# Side-chain choices in a minibinder for an IclR family regulator

A surface that mixes hydrocarbon, polar groups and charge poses a problem of chemical matching. Burying a nonpolar side chain is usually favorable, but stripping water from a polar group carries a cost that a well-placed partner must repay. The site considered here presents such a mixture. It belongs to an IclR family transcriptional regulator from Pasteurellaceae, and the binder is a 92-residue helical miniprotein. All structures and changes in binding described here are computed predictions, not measurements.

The target, possibly one domain of the full protein: MTELKGTDNKATRRVLNVIRALKGYSLGGLSNTEIAERLHESPVNITRALAVLIDEGFAIKLDNGRFALSIQVLQIATAHSNECNSAIDRVHQLNQRIAAGALN

The starting binder: SNAGNFPYLPPAERRAIAEELLRRVKELQRSIERKAVEEVGREIKEIIELLGYVNLFAYNFFSSLYDDAKGNRAVQKRMLELMRAALEVLLQ

Predicted starting complex, target first:
């Protein structure tokens, strides 16, 4: 049988966990060593994960030599938040119509 | 008092504020080397406070980072890049 399963999910999960570890460090970043310590990973594995993130535009190396989430991640989050605001705006519009009808 | 609460504003008013904030961010980017670090820090704080009327995610995100930026020009430059990117998305 050919079941489509990831035969090595550790490397993929590591990439995602590096994103989580960089939360809150968008301005100053974290070093390879600091990320490795937080994730209980070797520095070599963290360097490889960072290379993937940088190649895909999800992380950058700052001028201080540390790593941070890229502008692309912020843009995705901001667009997501703005979609939520649009839903809130629609609720406000509905409530205004209900209130106007209730007052007659 | 700490104004963590922002009244709802209609979309047109939020957009007008976002446009003004984007203009301020761009001007700060152009002028940052000519301004004192403390002056830039105060202008950044004012932008963050007004972001609360535009988008609570952006307000909370940049508020959490302000202490790192208020006295450091290199960090201020990166914060302005992030602010510009967020505001540009909000105005799309």

On the target, the site comprises a helical surface from Ile71 to His92, a loop around Leu27, and strands carrying Leu62 and Leu69. Helices 3 and 4 of the starting binder lie against the nonpolar part, while its N-terminal loop and helix 1 approach the target's Asp89.

Every mutation is made in the binder. Each round is compared with the parent, the best design up to that point.

## Round 1: valine 89 to glutamine

This mutation in helix 4 is predicted to be neutral, and the parent stays. Glutamine rests against the same target residues as valine: Gln75, Thr78 and Ala79. Its methylene groups may substitute for valine's small nonpolar surface, while its amide brings no evident benefit.

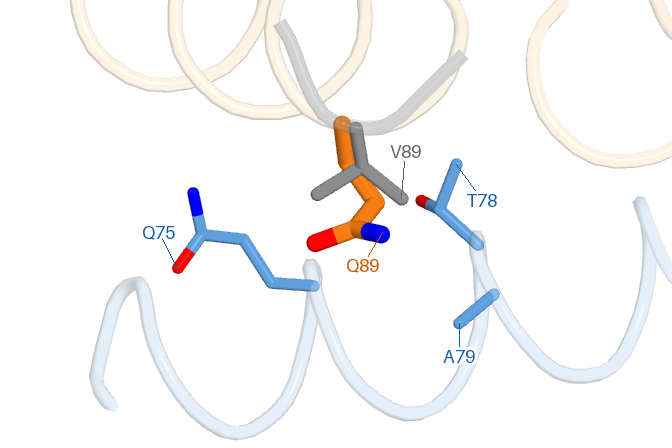
Valine 89 to glutamine beside target Gln75, Thr78 and Ala79, with the old side chain gray, the new one orange and target residues blue. Only one of the repeated predictions is pictured each time, with dashes for its possible hydrogen bonds; the text goes by what most predictions agree on, which may be fewer bonds.

## Round 2: phenylalanine 61 to histidine, arginine 78 to tyrosine, alanine 86 to glutamine, leucine 90 to isoleucine

The combination scores far below the parent and is discarded. No reliable complex is predicted, so only the old contacts can be read. Binder Phe61 and Ala86 cover target Leu74, and Leu90 meets target Thr78 and Asn82. Binder Arg78 hydrogen-bonds to the backbone of target Ser26 and Leu69. Extra polarity over a leucine and loss of the arginine are both plausible causes.

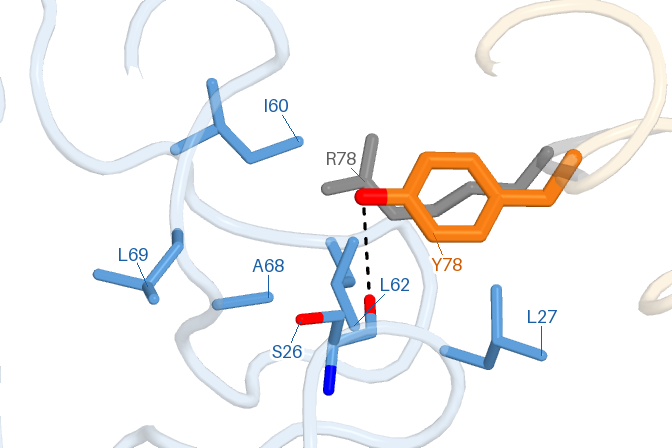
Arginine 78 to tyrosine, with target Ser26, Leu27, Leu62 and Leu69.

## Round 3: tyrosine 8 to arginine, arginine 14 to phenylalanine, leucine 65 to alanine, leucine 90 to phenylalanine

The modelled interaction gets much weaker, with no dependable binding arrangement, and the set is dropped. In the parent, Tyr8 hydrogen-bonds to target Asp89, Arg14 forms a salt bridge with it, and Leu65 covers target Leu27. Phenylalanine cannot make that bridge, alanine offers less cover, and a ring at position 90 may crowd target Thr78. Their separate effects are unknown.

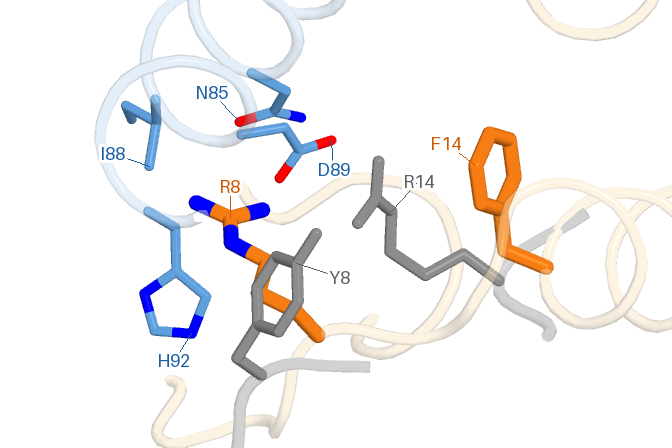
Tyrosine 8 to arginine and arginine 14 to phenylalanine, near target Asp89 and His92.

## Round 4: tyrosine 8 to arginine

Alone, this loop mutation is predicted to be beneficial, and the variant becomes the parent. Arginine turns the hydrogen bond with target Asp89 into a salt bridge, keeps contact with His92 and also reaches Ile88. A long chain ending in positive charge appears to suit a carboxylate with packing surface beside it, even though binder Pro11 loses its packing against Asp89. A useful mutation can evidently be hidden in an unfavorable combination.

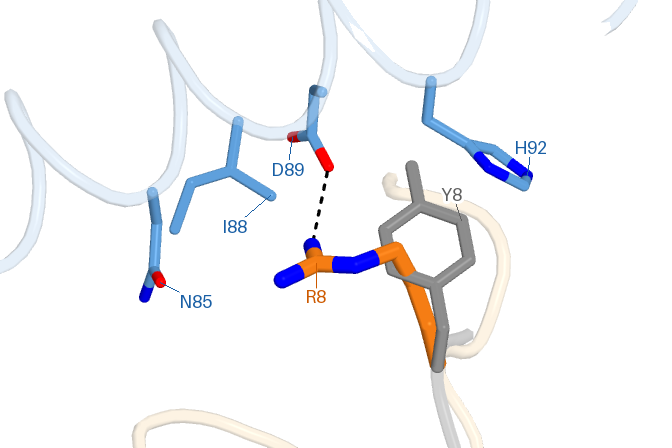
Tyrosine 8 to arginine, with target Asn85, Ile88, Asp89 and His92.

## Round 5: arginine 78 to lysine

Lysine in helix 4 is far inferior by the score, so arginine is retained. It still touches target Leu27, but the backbone hydrogen bonds to Ser26 and Leu69 and the packing on Leu62 disappear. Binder Met79 also loses target Leu27, although Arg8 gains a hydrogen bond to target Asn85. Because charge is conserved, the likely requirement is arginine's reach and flat guanidinium group, which can donate hydrogen bonds in several directions.

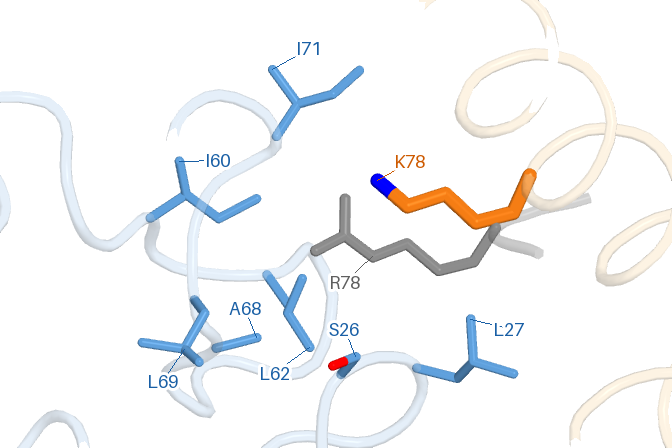
Arginine 78 to lysine among target Ser26, Leu27, Leu62 and Leu69.

## Round 6: aspartate 68 to glutamate

With this mutation in helix 3, the modelled interaction gets stronger, and glutamate is carried forward. Aspartate only grazes target Leu27, whereas glutamate packs against it and hydrogen-bonds to the backbone of Gly28. The added methylene seems to supply the reach needed for this loop. Elsewhere, binder Arg8 gains a hydrogen bond to target Asn85.

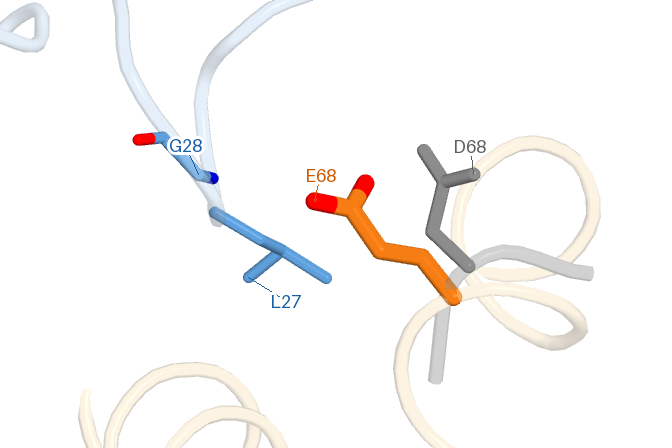
Aspartate 68 to glutamate beside target Leu27 and Gly28.

## Round 7: alanine 74 to arginine

The variant scores about level with the parent and is not adopted. Alanine, in helix 4, has no persistent target contact, while arginine reaches target Asp63 and forms a salt bridge. An ion pair at the edge of an interface may only just repay the cost of displacing water and restraining a flexible chain.

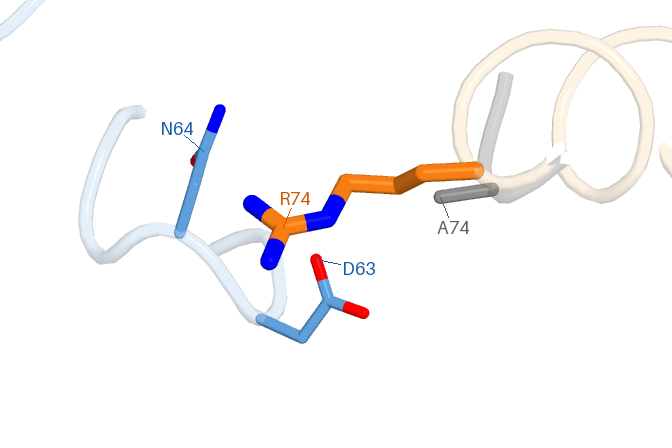
Alanine 74 to arginine near target Asp63 and Asn64.

## Round 8: glycine 4 to alanine, arginine 8 to tyrosine, alanine 58 to leucine, asparagine 72 to aspartate

Together these mutations are predicted to be neutral, leaving the parent in place. Tyr8 gives up the salt bridge with target Asp89 for a hydrogen bond and loses the bonds to Asn85. Meanwhile, binder Leu58 gains packing on target Thr78, Pro11 on Asp89, and Ala85 on Gln75. Loop positions 4 and 72 make no lasting contact. The new packing may offset the loss of arginine, though this round cannot establish that.

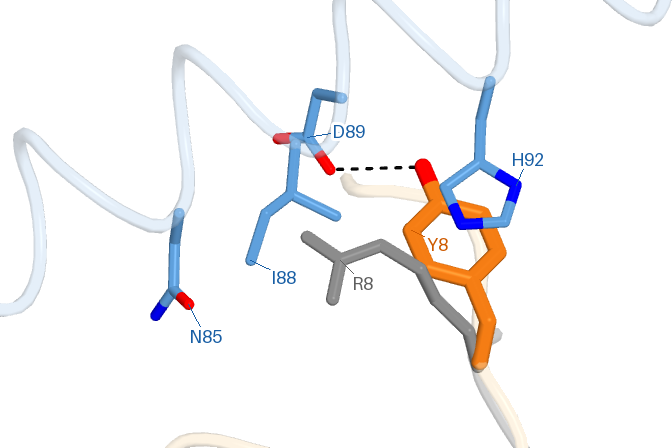
Arginine 8 to tyrosine, with target Asn85, Ile88, Asp89 and His92.

## Round 9: valine 89 to glutamine

In the current parent, this mutation again makes no appreciable difference in silico, and valine remains. Either side chain meets target Gln75, Thr78 and Ala79. Binder Ala85 gains packing and a backbone hydrogen bond with target Gln75, while Glu68 loses its bond to target Gly28. The position appears tolerant of both residues.

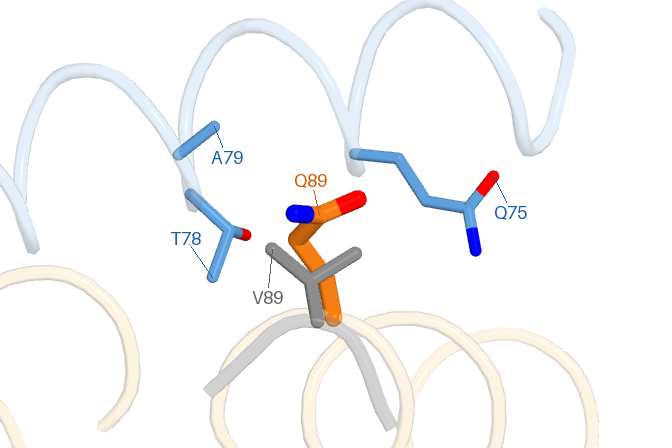
Valine 89 to glutamine against target Gln75, Thr78 and Ala79.

## Round 10: leucine 9 to arginine, alanine 58 to leucine, valine 75 to lysine, leucine 82 to methionine

This variant outperforms the parent in silico, and all four mutations are carried forward. Leu58 in helix 3 reaches target Thr78, where alanine has no steady contact. Flexible Met82 in helix 4 keeps target Ile71 and Leu74 and adds Ser26. Lys75 touches target Leu27 as valine does, and Arg9 stays clear of the target.

Binder Ala85 also gains packing on target Gln75, while hydrogen bonds from Arg8 to the target's Asn85 side chain and from Glu68 to target Gly28 are lost. Fuller packing is a reasonable explanation for the gain, but no single mutation can be credited.

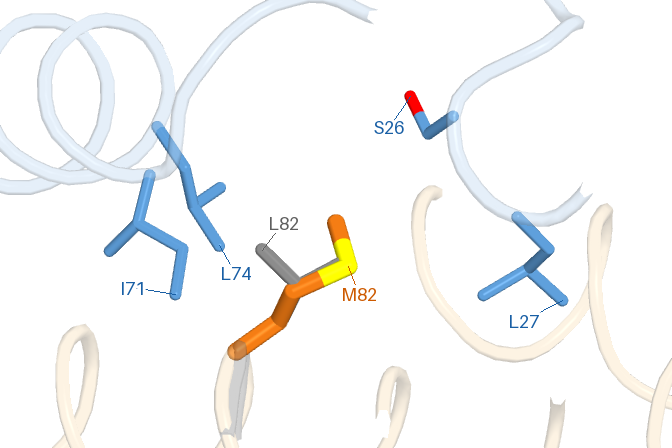
Leucine 82 to methionine among target Ser26, Leu27, Ile71 and Leu74.

## Round 11: leucine 90 to glutamate

Glutamate near the end of helix 4 is predicted to be deleterious and is rejected. It keeps contact with target Thr78 but loses Asn82. A carboxylate probably covers this patch less well than leucine, and new hydrogen bonds from binder Asn55 to target Asn82 and from the binder's Ala85 backbone to target Gln75 do not compensate.

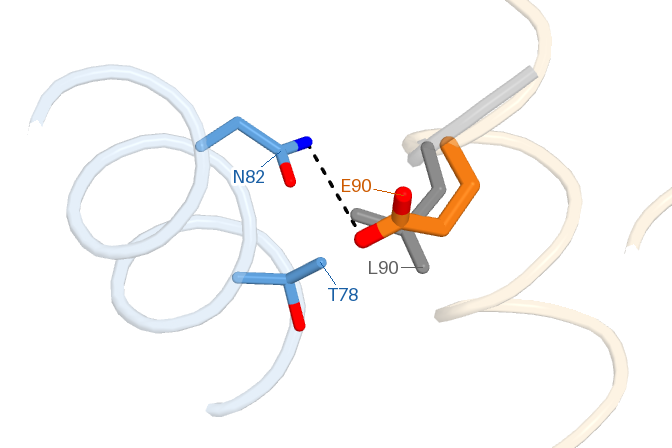
Leucine 90 to glutamate beside target Thr78 and Asn82.

## Round 12: phenylalanine 62 to leucine

The modelled interaction is essentially unchanged, so phenylalanine stays in helix 3. Its ring only brushes target Leu74, and leucine makes no regular contact, which suggests there is little to lose here. Binder Leu65 picks up target Ser26 and Met82 picks up target Leu27, without a net benefit.

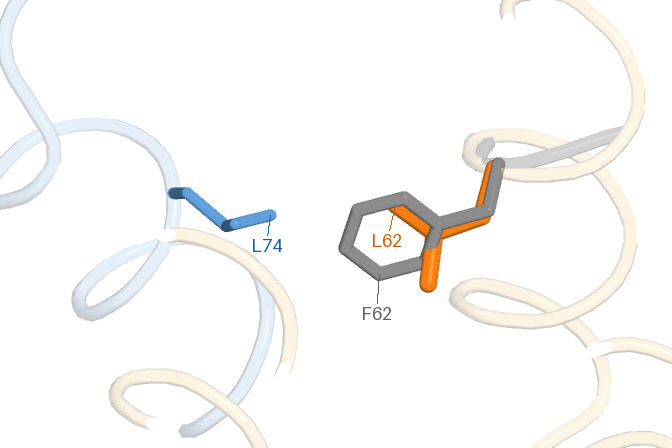
Phenylalanine 62 to leucine near target Leu74.

## Round 13: valine 54 to phenylalanine

This helix 2 variant underperforms in silico and is set aside. Valine makes marginal contact with target Asn85, and the larger ring finds no steady partner. Neighboring binder Asn55 loses its hydrogen bond to target Ser81, suggesting that the ring disturbs the adjoining loop.

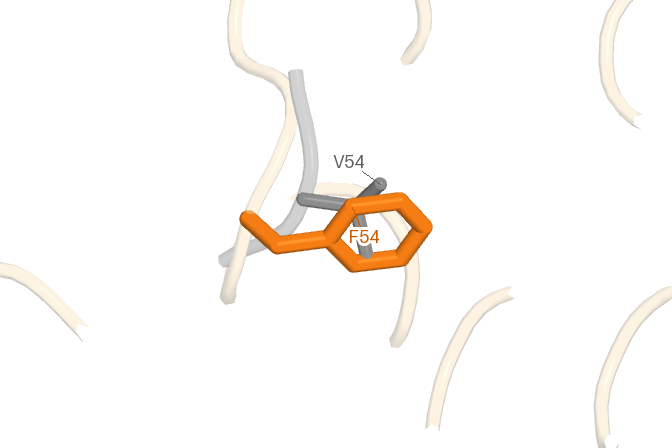
Valine 54 to phenylalanine, with no target residue close enough to be drawn.

## Round 14: arginine 14 to tyrosine, leucine 65 to tryptophan, arginine 78 to valine, methionine 82 to isoleucine

The set scores far below the parent, yields no trustworthy complex and is abandoned. It removes the Arg14 salt bridge to target Asp89 and the Arg78 hydrogen bonds to the target backbone. It also puts a bulky ring where binder Leu65 meets target Leu27, and a branched chain where Met82 meets target Ile71 and Leu74. Given round 5, losing Arg78 might be enough by itself.

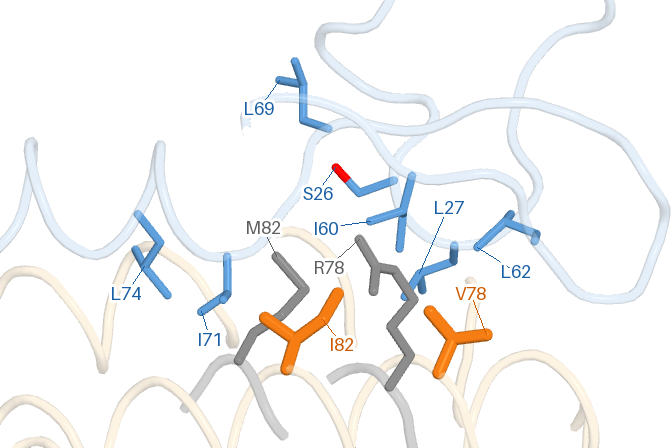
Arginine 78 to valine and methionine 82 to isoleucine, with target Ser26, Leu27, Leu69, Ile71 and Leu74.

## Round 15: leucine 58 to phenylalanine

Phenylalanine is predicted to be strongly deleterious, and leucine is kept. The ring still packs against target Thr78, but binder Phe57 and Leu90 both lose that residue, and Met82 loses target Ile71. The space seems to accommodate alanine or leucine, whereas a rigid ring pushes neighboring contacts apart.

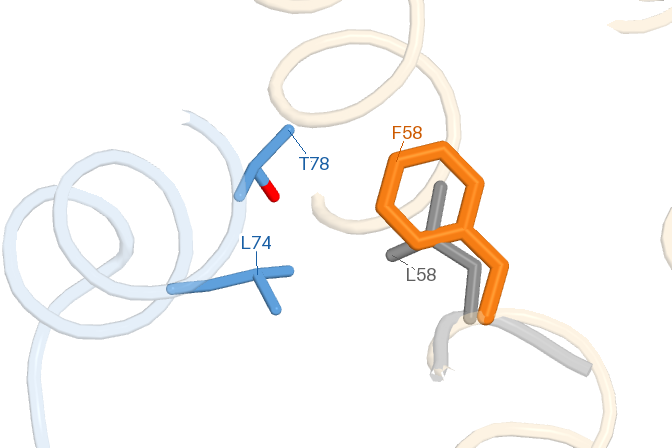
Leucine 58 to phenylalanine beside target Leu74 and Thr78.

## Round 16: arginine 8 to phenylalanine, phenylalanine 61 to leucine, leucine 65 to isoleucine, glutamate 81 to lysine

The variant is inferior by the score and goes no further. Phe8 retains target His92 but loses Asn85, Ile88 and the salt bridge with Asp89. Leu61 scarcely reaches target Leu74, which the original ring covers. Ile65 and Lys81 preserve their contacts with target Leu27 and Ile71, respectively, so positions 8 and 61 are the likelier sources of the decline.

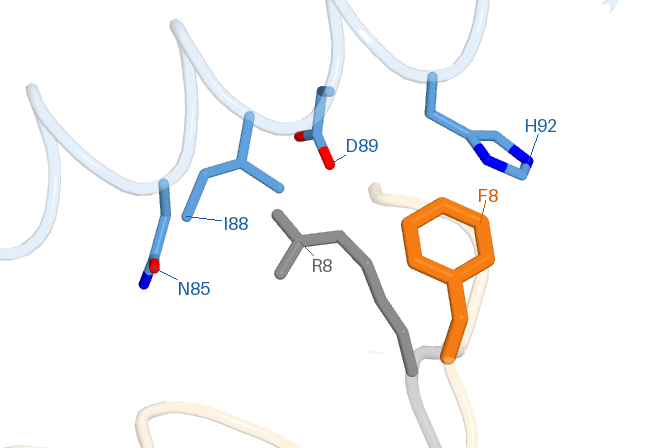
Arginine 8 to phenylalanine, with target Asn85, Ile88, Asp89 and His92.

## Round 17: arginine 14 to tyrosine, phenylalanine 62 to proline, lysine 75 to leucine, glutamate 81 to aspartate

With these mutations the modelled interaction gets far weaker, and the parent stands. The model finds no convincing placement for the binder. Tyrosine cannot reproduce the salt bridge to target Asp89, and proline, lacking a backbone NH, may distort helix 3. Effects at binder positions 75 and 81, which touch target Leu27 and Ile71 in the parent, cannot be separated from these.

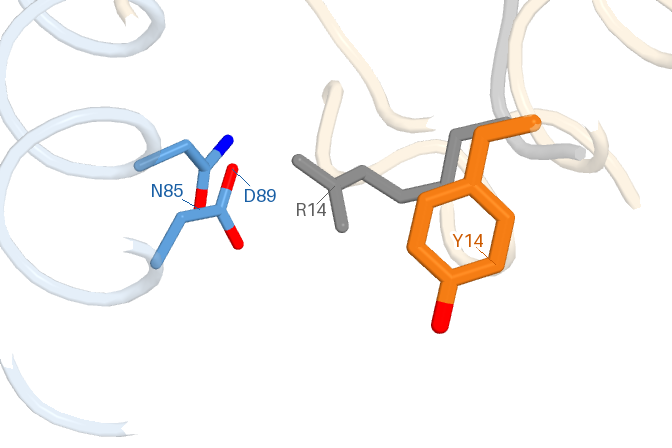
Arginine 14 to tyrosine near target Asn85 and Asp89, with the variant laid onto the parent's pose.

## Round 18: proline 11 to leucine, arginine 14 to glutamate, glutamate 81 to serine, methionine 82 to tyrosine

This combination underperforms by a wide margin in silico and is discarded. Glu14 replaces the salt bridge with a charge expected to repel target Asp89, and Leu11 loses proline's faint contact there. Ser81 hardly reaches target Ile71. Tyr82 keeps methionine's contacts, adds target Leu27 and hydrogen-bonds to the backbone of Ser26 and Leu69. A richer set of contacts at one position thus does not guarantee a better design.

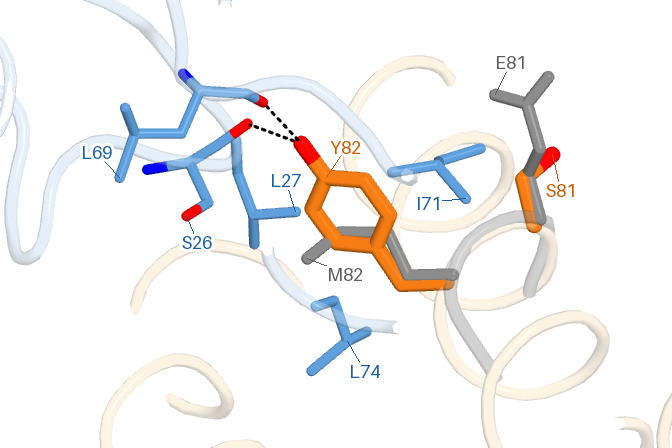
Methionine 82 to tyrosine and glutamate 81 to serine, with target Ser26, Leu27, Leu69, Ile71 and Leu74.

## Round 19: arginine 8 to glutamate, asparagine 55 to aspartate, phenylalanine 62 to tyrosine, lysine 75 to arginine

The variant scores below the parent, which is retained. Glu8 loses target Asn85, Ile88 and Asp89 and only skims His92, consistent with repulsion between carboxylates. Binder Asp55 keeps the hydrogen bond to target Ser81 and adds one to Asn85, but Phe57 loses target Thr78. Contacts at positions 62 and 75 are unchanged. The charge reversal is the leading suspect, although it is not tested alone.

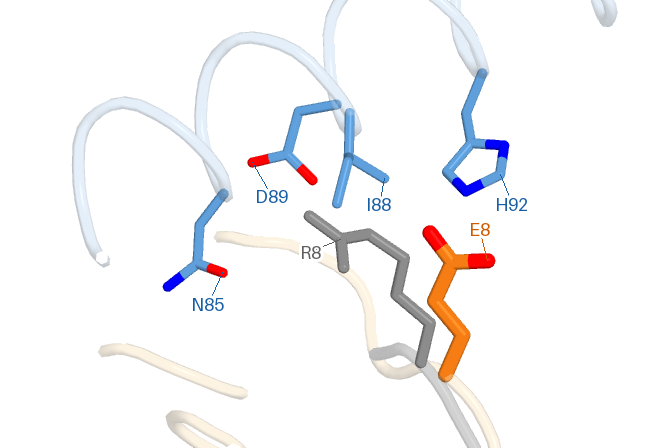
Arginine 8 to glutamate, with target Asn85, Ile88, Asp89 and His92.

## The resulting design

The best design comes from round 10. It differs from the start by Arg8, Arg9, Leu58, Glu68, Lys75 and Met82, is far superior by the score, and has a confidently predicted interface.

Its sequence: SNAGNFPRRPPAERRAIAEELLRRVKELQRSIERKAVEEVGREIKEIIELLGYVNLFLYNFFSSLYDEAKGNRAKQKRMLEMMRAALEVLLQ

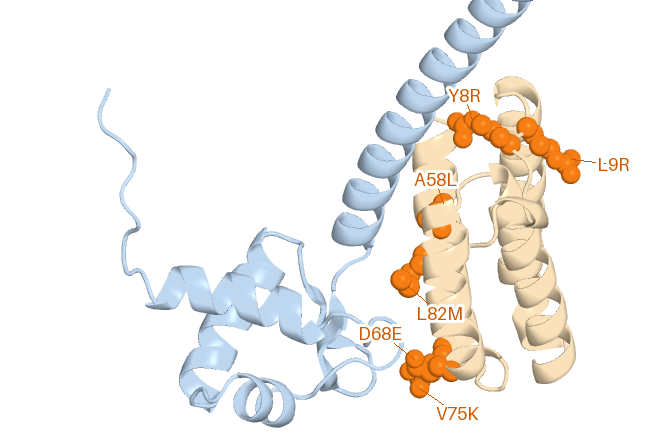
The whole final complex, with the target pale blue, the binder pale orange and side chains that differ from the start as orange spheres.

## What this target asks of a binder

At the target's loop, the predictions favor arginine at binder position 78, bonded to the backbone of Ser26 and Leu69; even lysine is a poor substitute. Binder Leu65, Lys75 and Met79 pack around target Leu27, and glutamate suits position 68 better than aspartate, although its hydrogen bond to target Gly28 does not persist.

Across the target's Ile71, Leu74 and Thr78, they favor nonpolar side chains of fitted size: binder Phe57, Leu58, Phe61, Met82, Ala86 and Leu90, with Asn55 bonding to target Ser81 alongside. Position 89 accepts valine or glutamine, and position 62 phenylalanine or leucine.

Near target Asp89, they favor positive charge from binder Arg8 and Arg14. The benefit of Arg8 is shown in isolation, while the case for Arg14 rests on combinations, all of which score far lower without it.

The predictions argue against phenylalanine at binder position 54 or 58 and glutamate at 90 and, less directly, against acidic residues facing target Asp89 or proline within helix 3. They favor added contacts that leave this central packing and the arginine anchors intact.